Client: The target is a bacterial DUF1801 domain-containing protein, and the binder is a small helical protein.
Target sequence: MSEYIAIFPAPVRAKLKKIRAIVRKNAPGALEKMSYGMPAYSLNGVLVYFNAFEKHIGIYIMPSAITHFQKEIAGYSTSKGTIRLPLEGRLPEGLIARIVRFRVKENAAKKNQSAASYHRAKKKARKSKV
Starting binder sequence: SNEEDDIAIIARLWDISDDPKEMLKLVKRIVKRGVDPEELKKRLRKVYKKQFGDGSEDDEEELEEFMKLAEKLVKLLEEEMQ

Modelled complex:
Amino acid sequence: MSEYIAIFPAPVRAKLKKIRAIVRKNAPGALEKMSYGMPAYSLNGVLVYFNAFEKHIGIYIMPSAITHFQKEIAGYSTSKGTIRLPLEGRLPEGLIARIVRFRVKENAAKKNQSAASYHRAKKKARKSKV
Amino acid sequence: SNEEDDIAIIARLWDISDDPKEMLKLVKRIVKRGVDPEELKKRLRKVYKKQFGDGSEDDEEELEEFMKLAEKLVKLLEEEMQ
Repeated sequence: MSEYIAIFPAPVRAKLKKIRAIVRKNAPGALEKMSYGMPAYSLNGVLVYFNAFEKHIGIYIMPSAITHFQKEIAGYSTSKGTIRLPLEGRLPEGLIARIVRFRVKENAAKKNQSAASYHRAKKKARKSKV
Repeated sequence: SNEEDDIAIIARLWDISDDPKEMLKLVKRIVKRGVDPEELKKRLRKVYKKQFGDGSEDDEEELEEFMKLAEKLVKLLEEEMQ
């Protein structure tokens, strides 16, 4: 993580450090790692990724978060699951924090749903083989 | 897990596919992992459908657009591994 941040110019480093701090504060149980050279966080599955590019910082927040926050992020460039933050201007720290907290809750709920679906699928398969 | 890493690749491809410098950085990292390019392509297709697919016509078109990015990645991986 620190080595990744160190390769960028000082203004970009400051923004990356701030995003890292926001994620750590709002998802204190998340594992921090590098995934194919990109800062990655997992907590009950993929939480968020972020990466700095020449003209923007991309934060991968999943398509579900893009849909959930669509009014608040309407002024940003987005992809299927990424919000693109211009390197110019101020960082939307409050929005990032709310997105991270939403992702934590969503992952926790998905983990419970996936476990339940998996167990039901196993029971159904056993019955069909009788 | 491989799924988390594959989602990370998908996210990067959406952002960097038209940036040759960034694509080369991603390629070099994948090569270091020793991942088979054809196996990776198959996994990315499966993970994309699982995470983003609902079976609609729009999803099929979006999948095909994404798979063009995945093919570009595979070609670059094969070139770098030579």
The structures and binding effects discussed here are all computed; none has been measured.

Client: Take the binder's residue 4, near the start of helix 1. What does the substitution E4L do to the starting design?

Consultant: It ranks far worse, so the starting design remains the current lead. There, Glu4 forms a salt bridge with the target's Lys33, rests against Val46, and makes a backbone hydrogen bond to Tyr49. With Leu4, the model gives no interface that can be trusted. Leucine cannot pair with Lys33's charge, but that alone does not explain so large a drop.

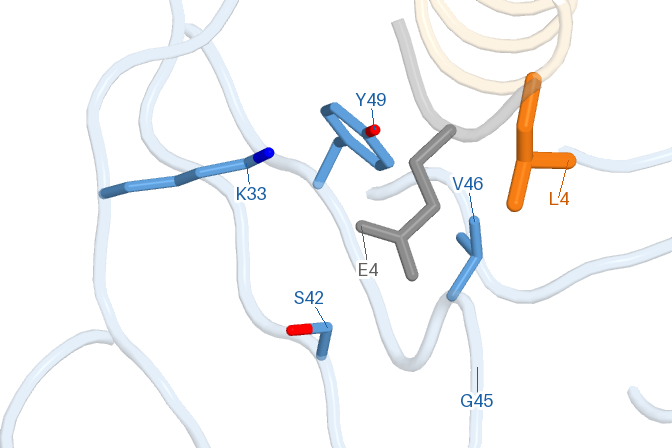
Close-up of E4L, with the old side chain gray, the new one orange, and target residues Lys33, Ser42, Gly45, Val46 and Tyr49 blue. In every panel, a dashed line is a polar contact in that particular model; the text counts only contacts that most of the models share.

Client: Further along helix 1, what about D15E?

Consultant: Predicted binding is unchanged, and the lead keeps Asp15. That residue sits against the target's Phe53 and forms a salt bridge with Arg84. Glu15 keeps both contacts and adds a hydrogen bond to His56. The likely reason for the tie is that both side chains are acids, so Arg84 keeps its partner.

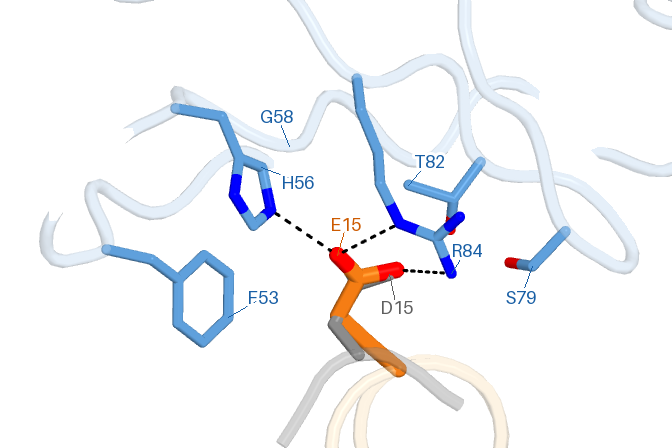
Close-up of D15E beside target residues Phe53, His56, Gly58, Ser79, Thr82 and Arg84.

Client: Now a double mutant of the starting design: E4V/R33F, in helices 1 and 2.

Consultant: This one ranks about level with the current lead and is not carried forward. Val4 loses Glu4's salt bridge but still touches the target's Val46, adds Tyr49, and keeps the backbone hydrogen bond there. Phe33 stays against Tyr36, as Arg33 did. Elsewhere, the binder's Asp5 now pairs with Lys33, which may offset the lost charge at position 4, while Trp14 gains Pro63 and Gly81. The separate effects of the two substitutions remain unknown.

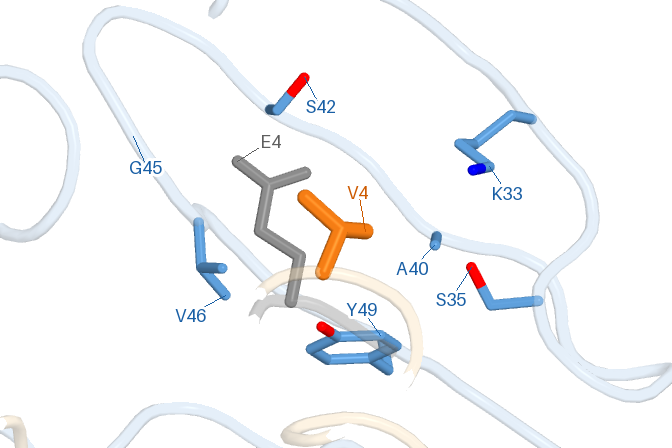
Close-up of E4V beside target residues Lys33, Ser35, Ala40, Ser42, Gly45, Val46 and Tyr49.

Client: And A8V, in the middle of helix 1?

Consultant: No change in predicted binding, so Ala8 stays. Ala8 lies against the target's Tyr49; the larger Val8 reaches Ser35 as well. Around it, Glu4 loses its backbone hydrogen bond to Tyr49, Ile7 loses contact with Tyr49, and Arg12 loses its hydrogen bond to Tyr36's backbone. Glu4 gains Gly45 and Ala11 gains Tyr49. The gains and losses may roughly cancel.

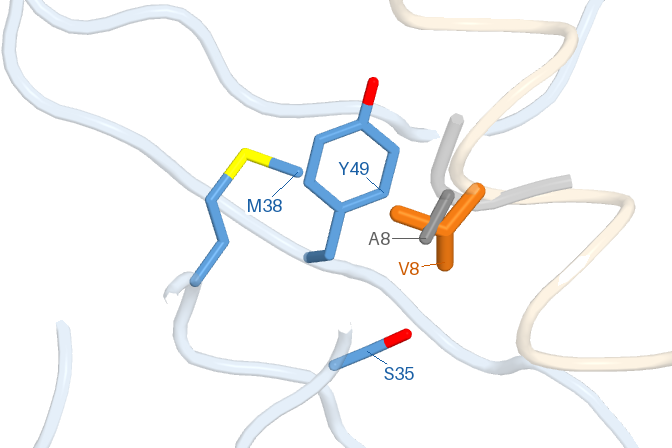
Close-up of A8V beside target residues Ser35, Met38 and Tyr49.

Client: What of I9A/L26F, one substitution in helix 1 and one in helix 2?

Consultant: Predicted binding is greatly reduced, and neither substitution is kept. In the lead, Ile9 packs against the target's Tyr36, while Leu26 makes only marginal contact with it. The mutant has no reliable modelled interface. Alanine offers Tyr36 much less surface, which may contribute, but the pair was not separated.

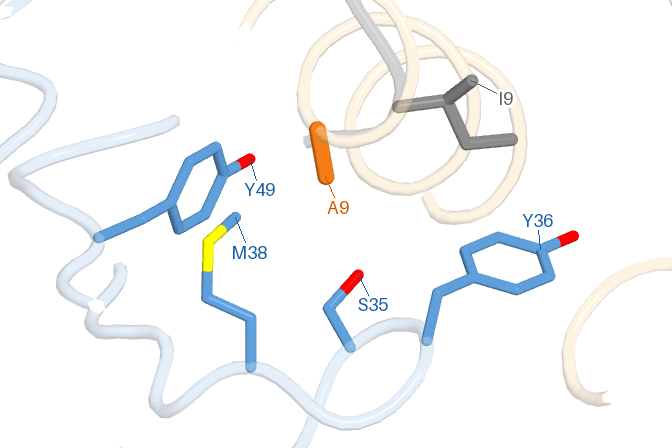
Close-up of I9A, laid onto the earlier design's pose, beside target residues Ser35, Tyr36, Met38 and Tyr49.

Client: Next, R12E, also in helix 1.

Consultant: R12E is predicted to impair binding severely, so Arg12 remains. Its side chain hydrogen-bonds to the backbone of the target's Tyr36 and lies along Met38. For Glu12, the prediction settles on no dependable pose. A likely factor is that a short, negatively charged side chain suits the greasy Met38 poorly.

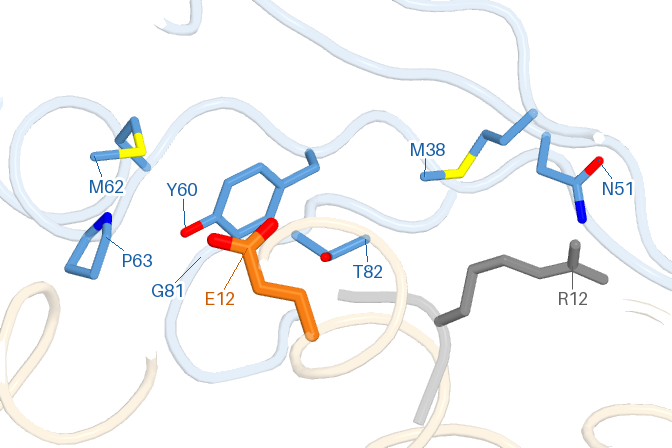
Close-up of R12E, laid onto the earlier design's pose, beside target residues Met38, Asn51, Tyr60, Met62, Pro63, Gly81 and Thr82.

Client: Same position, different side chain: R12L, together with V35T in a binder loop.

Consultant: The mutant ranks better and becomes the current lead, carrying Leu12 and Thr35. Leu12 gives up Arg12's hydrogen bond but packs on both Met38 and Phe53 of the target. Residue 35 only grazes Tyr36 before and after. Ala8 gains a backbone hydrogen bond to Tyr49, and Trp14 gains Pro63 and Gly81. Leucine's match to a hydrophobic patch probably helps, though V35T was not tested apart.

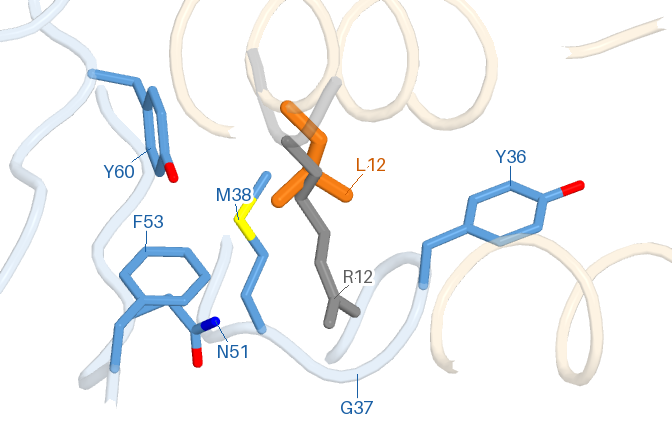
Close-up of R12L beside target residues Tyr36, Gly37, Met38, Asn51, Phe53 and Tyr60.

Client: On that lead, what does A8K/L12N do, with both substitutions in helix 1?

Consultant: It ranks far worse; Ala8 and Leu12 stay. Ala8 sits on the target's Tyr49, and Leu12 covers Met38 and Phe53. No confident interface survives in the mutant. Asparagine's polar side chain is a poor match for Met38 and Phe53, and lysine is far bulkier than alanine, so either substitution could be responsible.

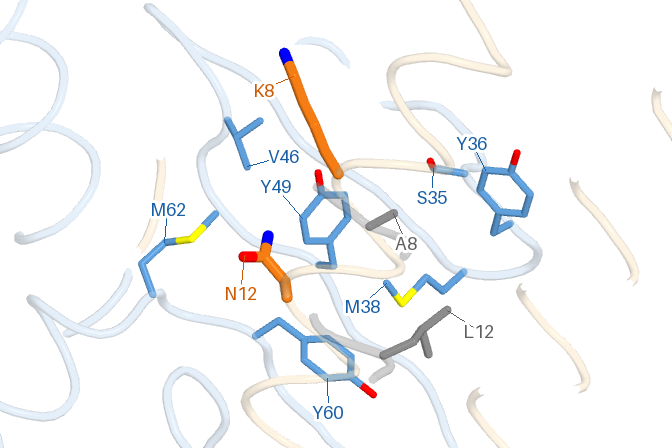
Close-up of L12N and A8K, laid onto the earlier design's pose, beside target residues Ser35, Tyr36, Met38, Val46, Tyr49, Tyr60 and Met62.

Client: Then D5A/L12V, again both in helix 1?

Consultant: A large loss in predicted binding, and the lead is unchanged. Asp5 forms a salt bridge with the target's Lys33, hydrogen-bonds to Ser35 and touches Tyr36; Leu12 packs on Met38 and Phe53. The mutant's pose is too uncertain to read. Alanine can make neither of Asp5's polar contacts, a plausible cause, but valine's smaller size may matter too.

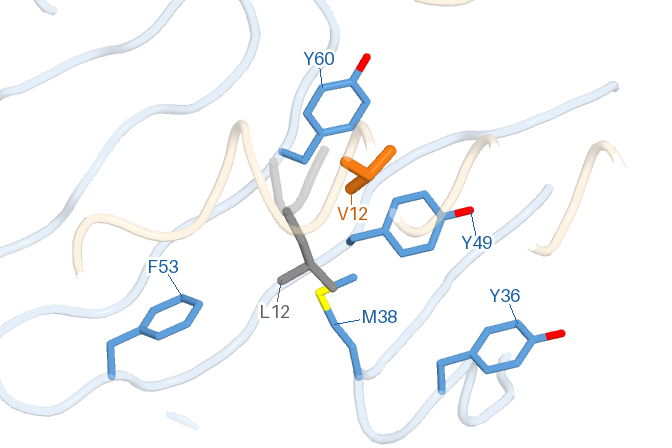
Close-up of L12V beside target residues Tyr36, Met38, Tyr49, Phe53 and Tyr60.

Client: How does L12K/D15Y fare, one helical turn apart?

Consultant: Much worse than the current lead, which keeps Leu12 and Asp15. In that lead, Asp15 touches the target's Thr82 and holds Arg84 through both a salt bridge and a backbone hydrogen bond. The mutant yields no pose worth interpreting. Tyrosine lacks the charge to pair with Arg84, and lysine brings a charge to the Met38 and Phe53 patch. Either could hurt, and the pair cannot say which does.

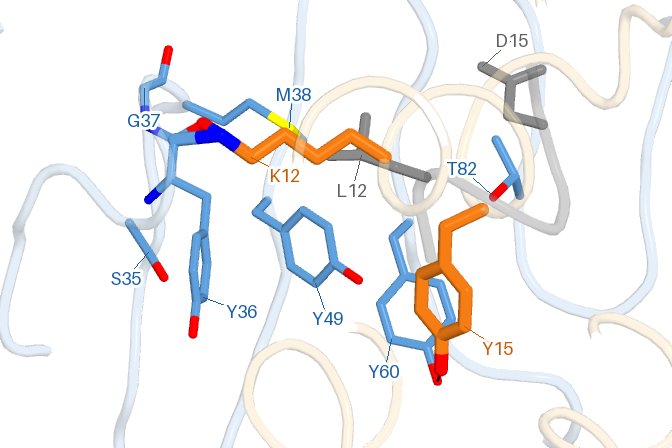
Close-up of D15Y and L12K beside target residues Ser35, Tyr36, Gly37, Met38, Tyr49, Tyr60 and Thr82.

Client: And L12D/T35I, in helix 1 and the loop?

Consultant: Predicted binding is again sharply reduced, so Leu12 and Thr35 stay. Leu12's contacts with the target's Met38 and Phe53 cannot be traced in the mutant, whose interface is not confidently modelled. Thr35 had only slight contact with Tyr36 to lose. An acid placed against hydrophobic side chains is the likelier problem, though T35I is not excluded.

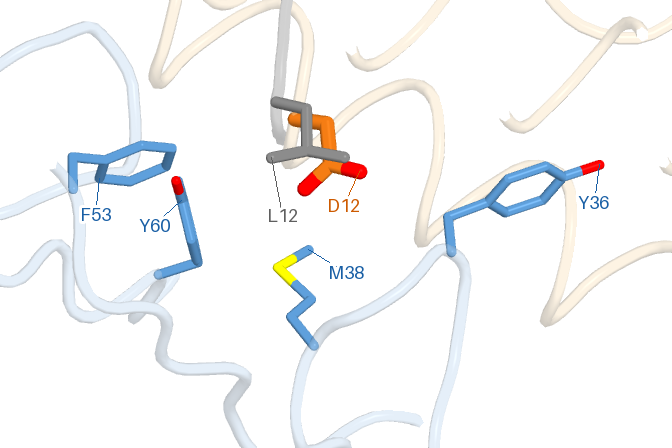
Close-up of L12D, laid onto the earlier design's pose, beside target residues Tyr36, Met38, Phe53 and Tyr60.

Client: Consider A11Y/R29L, in helices 1 and 2.

Consultant: Predicted binding is improved, and the new lead carries Tyr11 and Leu29 alongside Leu12 and Thr35. Ala11 touched only the target's Tyr60. Tyr11 packs on Tyr49, Tyr60, Ile61 and Gly81, and its side chain hydrogen-bonds to Ile61's backbone. Leu29 stays on Tyr36 but loses Arg29's hydrogen bond to that residue's backbone; Ala8 also loses its backbone bond to Tyr49. Tyr11's larger aromatic surface probably helps, but the two substitutions were not separated.

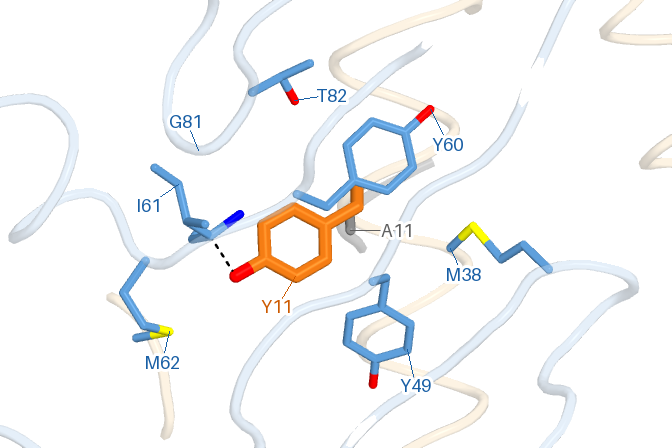
Close-up of A11Y beside target residues Met38, Tyr49, Tyr60, Ile61, Met62, Gly81 and Thr82.

Client: What about I30L, in helix 2?

Consultant: It makes no real difference to the ranking, and Ile30 is retained. Both side chains pack on the target's Tyr36. They are similar in size and equally hydrophobic, which probably explains the tie.

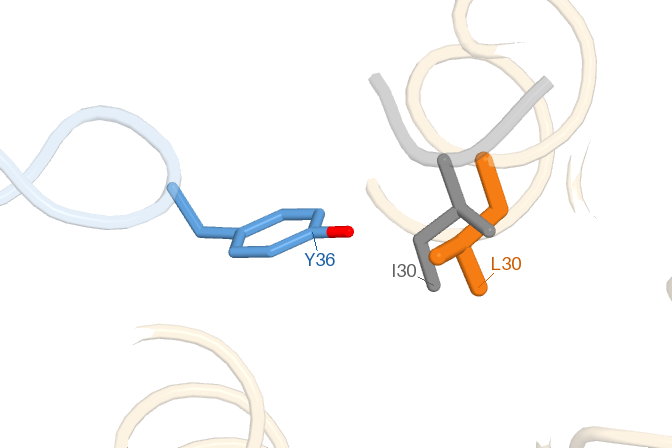
Close-up of I30L beside target residue Tyr36.

Client: Y11R/L12Y changes two neighbors in helix 1. What happens?

Consultant: The mutant ranks far worse, and the lead keeps Tyr11 and Leu12. Tyr11 has the broad contacts just described, while Leu12 now touches the target's Tyr60 as well as Met38 and Phe53. None of this can be followed in the mutant, which lacks a trustworthy pose. Arginine gives up Tyr11's aromatic ring, and tyrosine is bulkier than leucine; the blame cannot be divided.

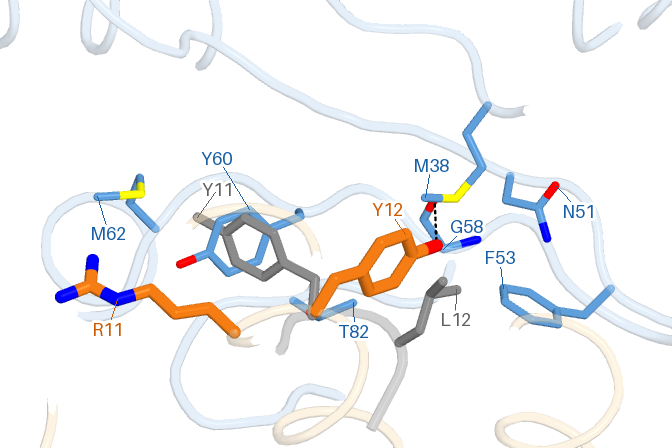
Close-up of L12Y and Y11R beside target residues Met38, Asn51, Phe53, Gly58, Tyr60, Met62 and Thr82.

Client: Return to position 4. What does E4L do in the current lead?

Consultant: Here it is predicted to improve binding, and Leu4 joins the lead. Glu4 had its salt bridge with the target's Lys33 and a backbone hydrogen bond to Tyr49. Leu4 packs on Lys33, Ala40, Val46 and Tyr49, with backbone hydrogen bonds to Ser35 and Tyr49. Ala8 regains its backbone bond to Tyr49 and touches Tyr36; Gln51 reaches Met62. The wider hydrophobic contact likely outweighs the lost salt bridge. Why the same substitution failed in the starting design is not clear from the contacts.

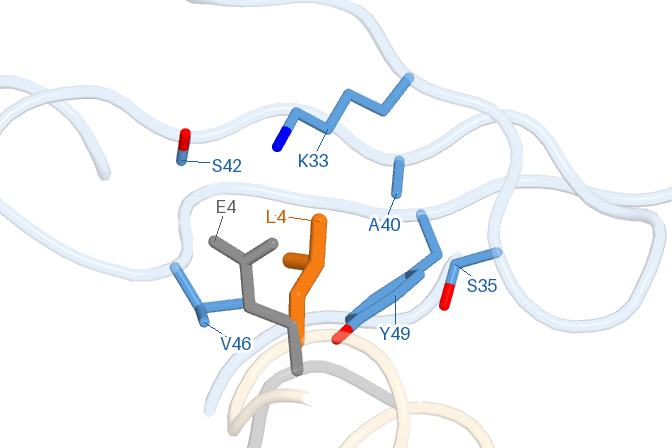
Close-up of E4L in the later lead, beside target residues Lys33, Ser35, Ala40, Ser42, Val46 and Tyr49.

Client: With Leu4 in place, what about L4I/D15H?

Consultant: Far worse, so both residues stay. Ile4 holds no steady contact with the target, unlike Leu4. Asp15 had a salt bridge with Arg84, hydrogen bonds to His56 and Tyr60, and contact with Thr82; His15 keeps the backbone bond to Arg84 and gains one to Ser79. Tyr11 loses Tyr49 and its bond to Ile61's backbone, and Ala8 loses its bond to Tyr49. New contacts from Asp59 and Glu62 to Lys80 do not make up for this. Losing the acid opposite Arg84 may contribute, but so may Ile4.

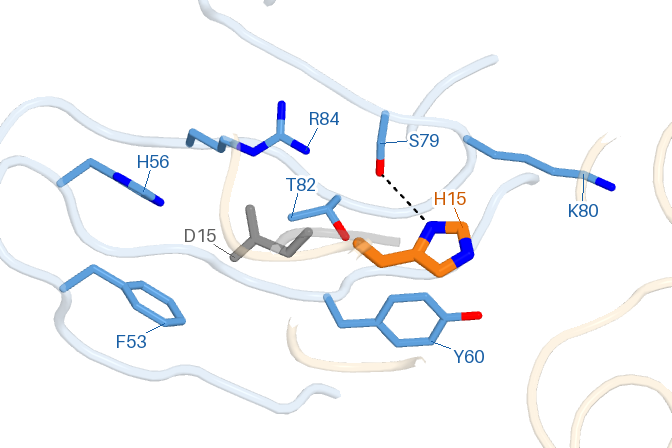
Close-up of D15H beside target residues Phe53, His56, Tyr60, Ser79, Lys80, Thr82 and Arg84.

Client: And L4E/R33K?

Consultant: This mutant ranks worse, though not drastically, and is set aside. Glu4 recovers the salt bridge with the target's Lys33 and keeps the backbone bond to Tyr49, but loses Leu4's packing on Ala40, Val46 and Tyr49. Lys33 of the binder still rests on Tyr36, as Arg33 did. Tyr11 gains a bond to Met62's backbone, while Ala8 loses its own to Tyr49. The lost hydrophobic contact at position 4 is the likelier cause, in line with E4L's gain in this setting.

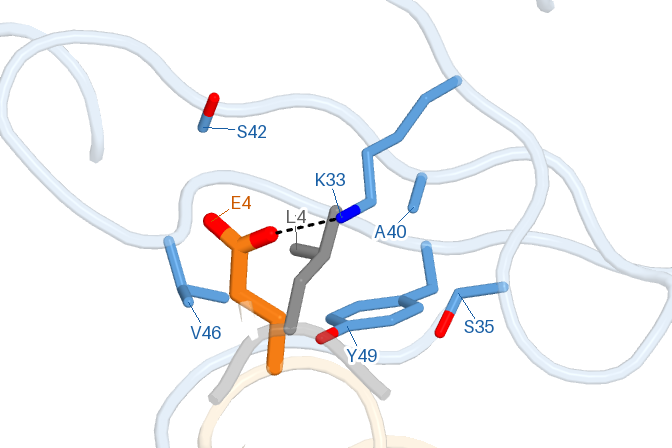
Close-up of L4E beside target residues Lys33, Ser35, Ala40, Ser42, Val46 and Tyr49.

Client: I16L/F52W, in helices 1 and 3?

Consultant: Predicted binding is reduced, and the lead stands. Ile16 packs on the target's Phe53, which Leu16 only skims. Trp52 keeps Phe52's contacts with Met62 and Pro63 and adds a hydrogen bond to Lys80's backbone. Yet Leu4 loses its backbone bond to Ser35, Ala8 loses Tyr36, and Tyr11 loses its bond to Ile61's backbone. Those losses may outweigh the gain, but the contacts do not show which substitution causes them.

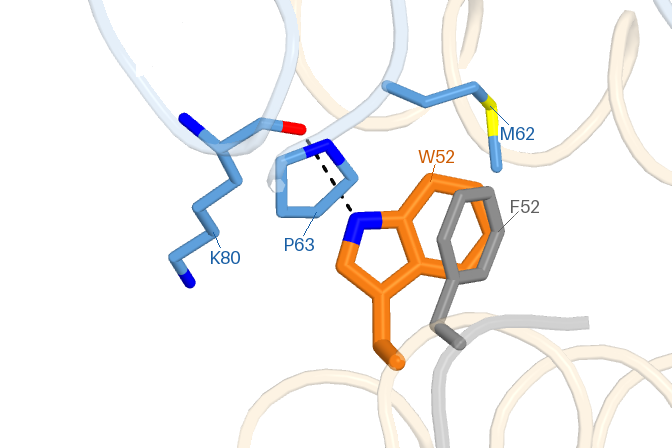
Close-up of F52W beside target residues Met62, Pro63 and Lys80.

Client: Which design is best overall?

Consultant: The one completed by E4L in the later lead. It differs from the start by E4L/A11Y/R12L/R29L/V35T and ranks far better in the predictions.
Final binder sequence: SNELDDIAIIYLLWDISDDPKEMLKLVKLIVKRGTDPEELKKRLRKVYKKQFGDGSEDDEEELEEFMKLAEKLVKLLEEEMQ

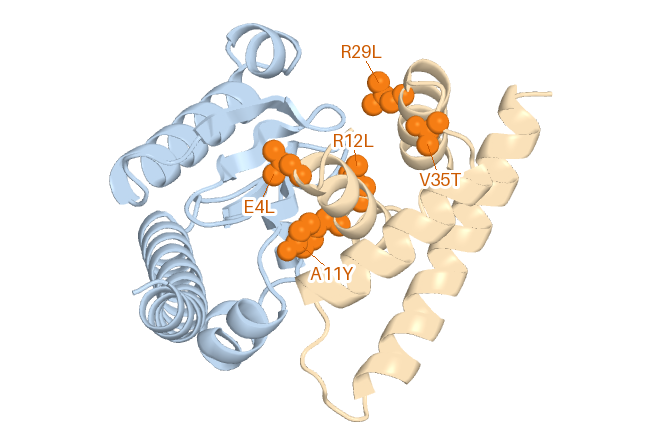
The whole final complex, with the target pale blue, the binder pale orange, and the side chains that differ from the start shown as orange spheres.

Client: So what does this target want from a binder?

Consultant: The predictions favor a first helix that carries most of the interface. Position 12 wants leucine against the target's Met38 and Phe53. Glutamate fails there on its own, and asparagine, aspartate, lysine, valine and tyrosine all fail in paired mutants. Position 11 favors tyrosine, reaching Tyr49, Tyr60 and Ile61, though its gain came alongside R29L. Position 4 favors leucine over glutamate once Tyr11 and Leu12 are present, but not in the starting design.

Position 15 should stay acidic to face Arg84: aspartate and glutamate rank alike, while tyrosine and histidine appear only in failed pairs. Keeping Asp5 near Lys33 and Ser35, a small residue at position 8, and Ile9 on Tyr36 is also sensible, though the evidence against D5A, A8K and I9A comes from pairs. In helix 2, Tyr36 accepts either isoleucine or leucine at position 30.

Above all, avoid putting acidic or polar side chains against Met38 and Phe53, or giving up the acid opposite Arg84. And retest a substitution when its surroundings change, as E4L shows.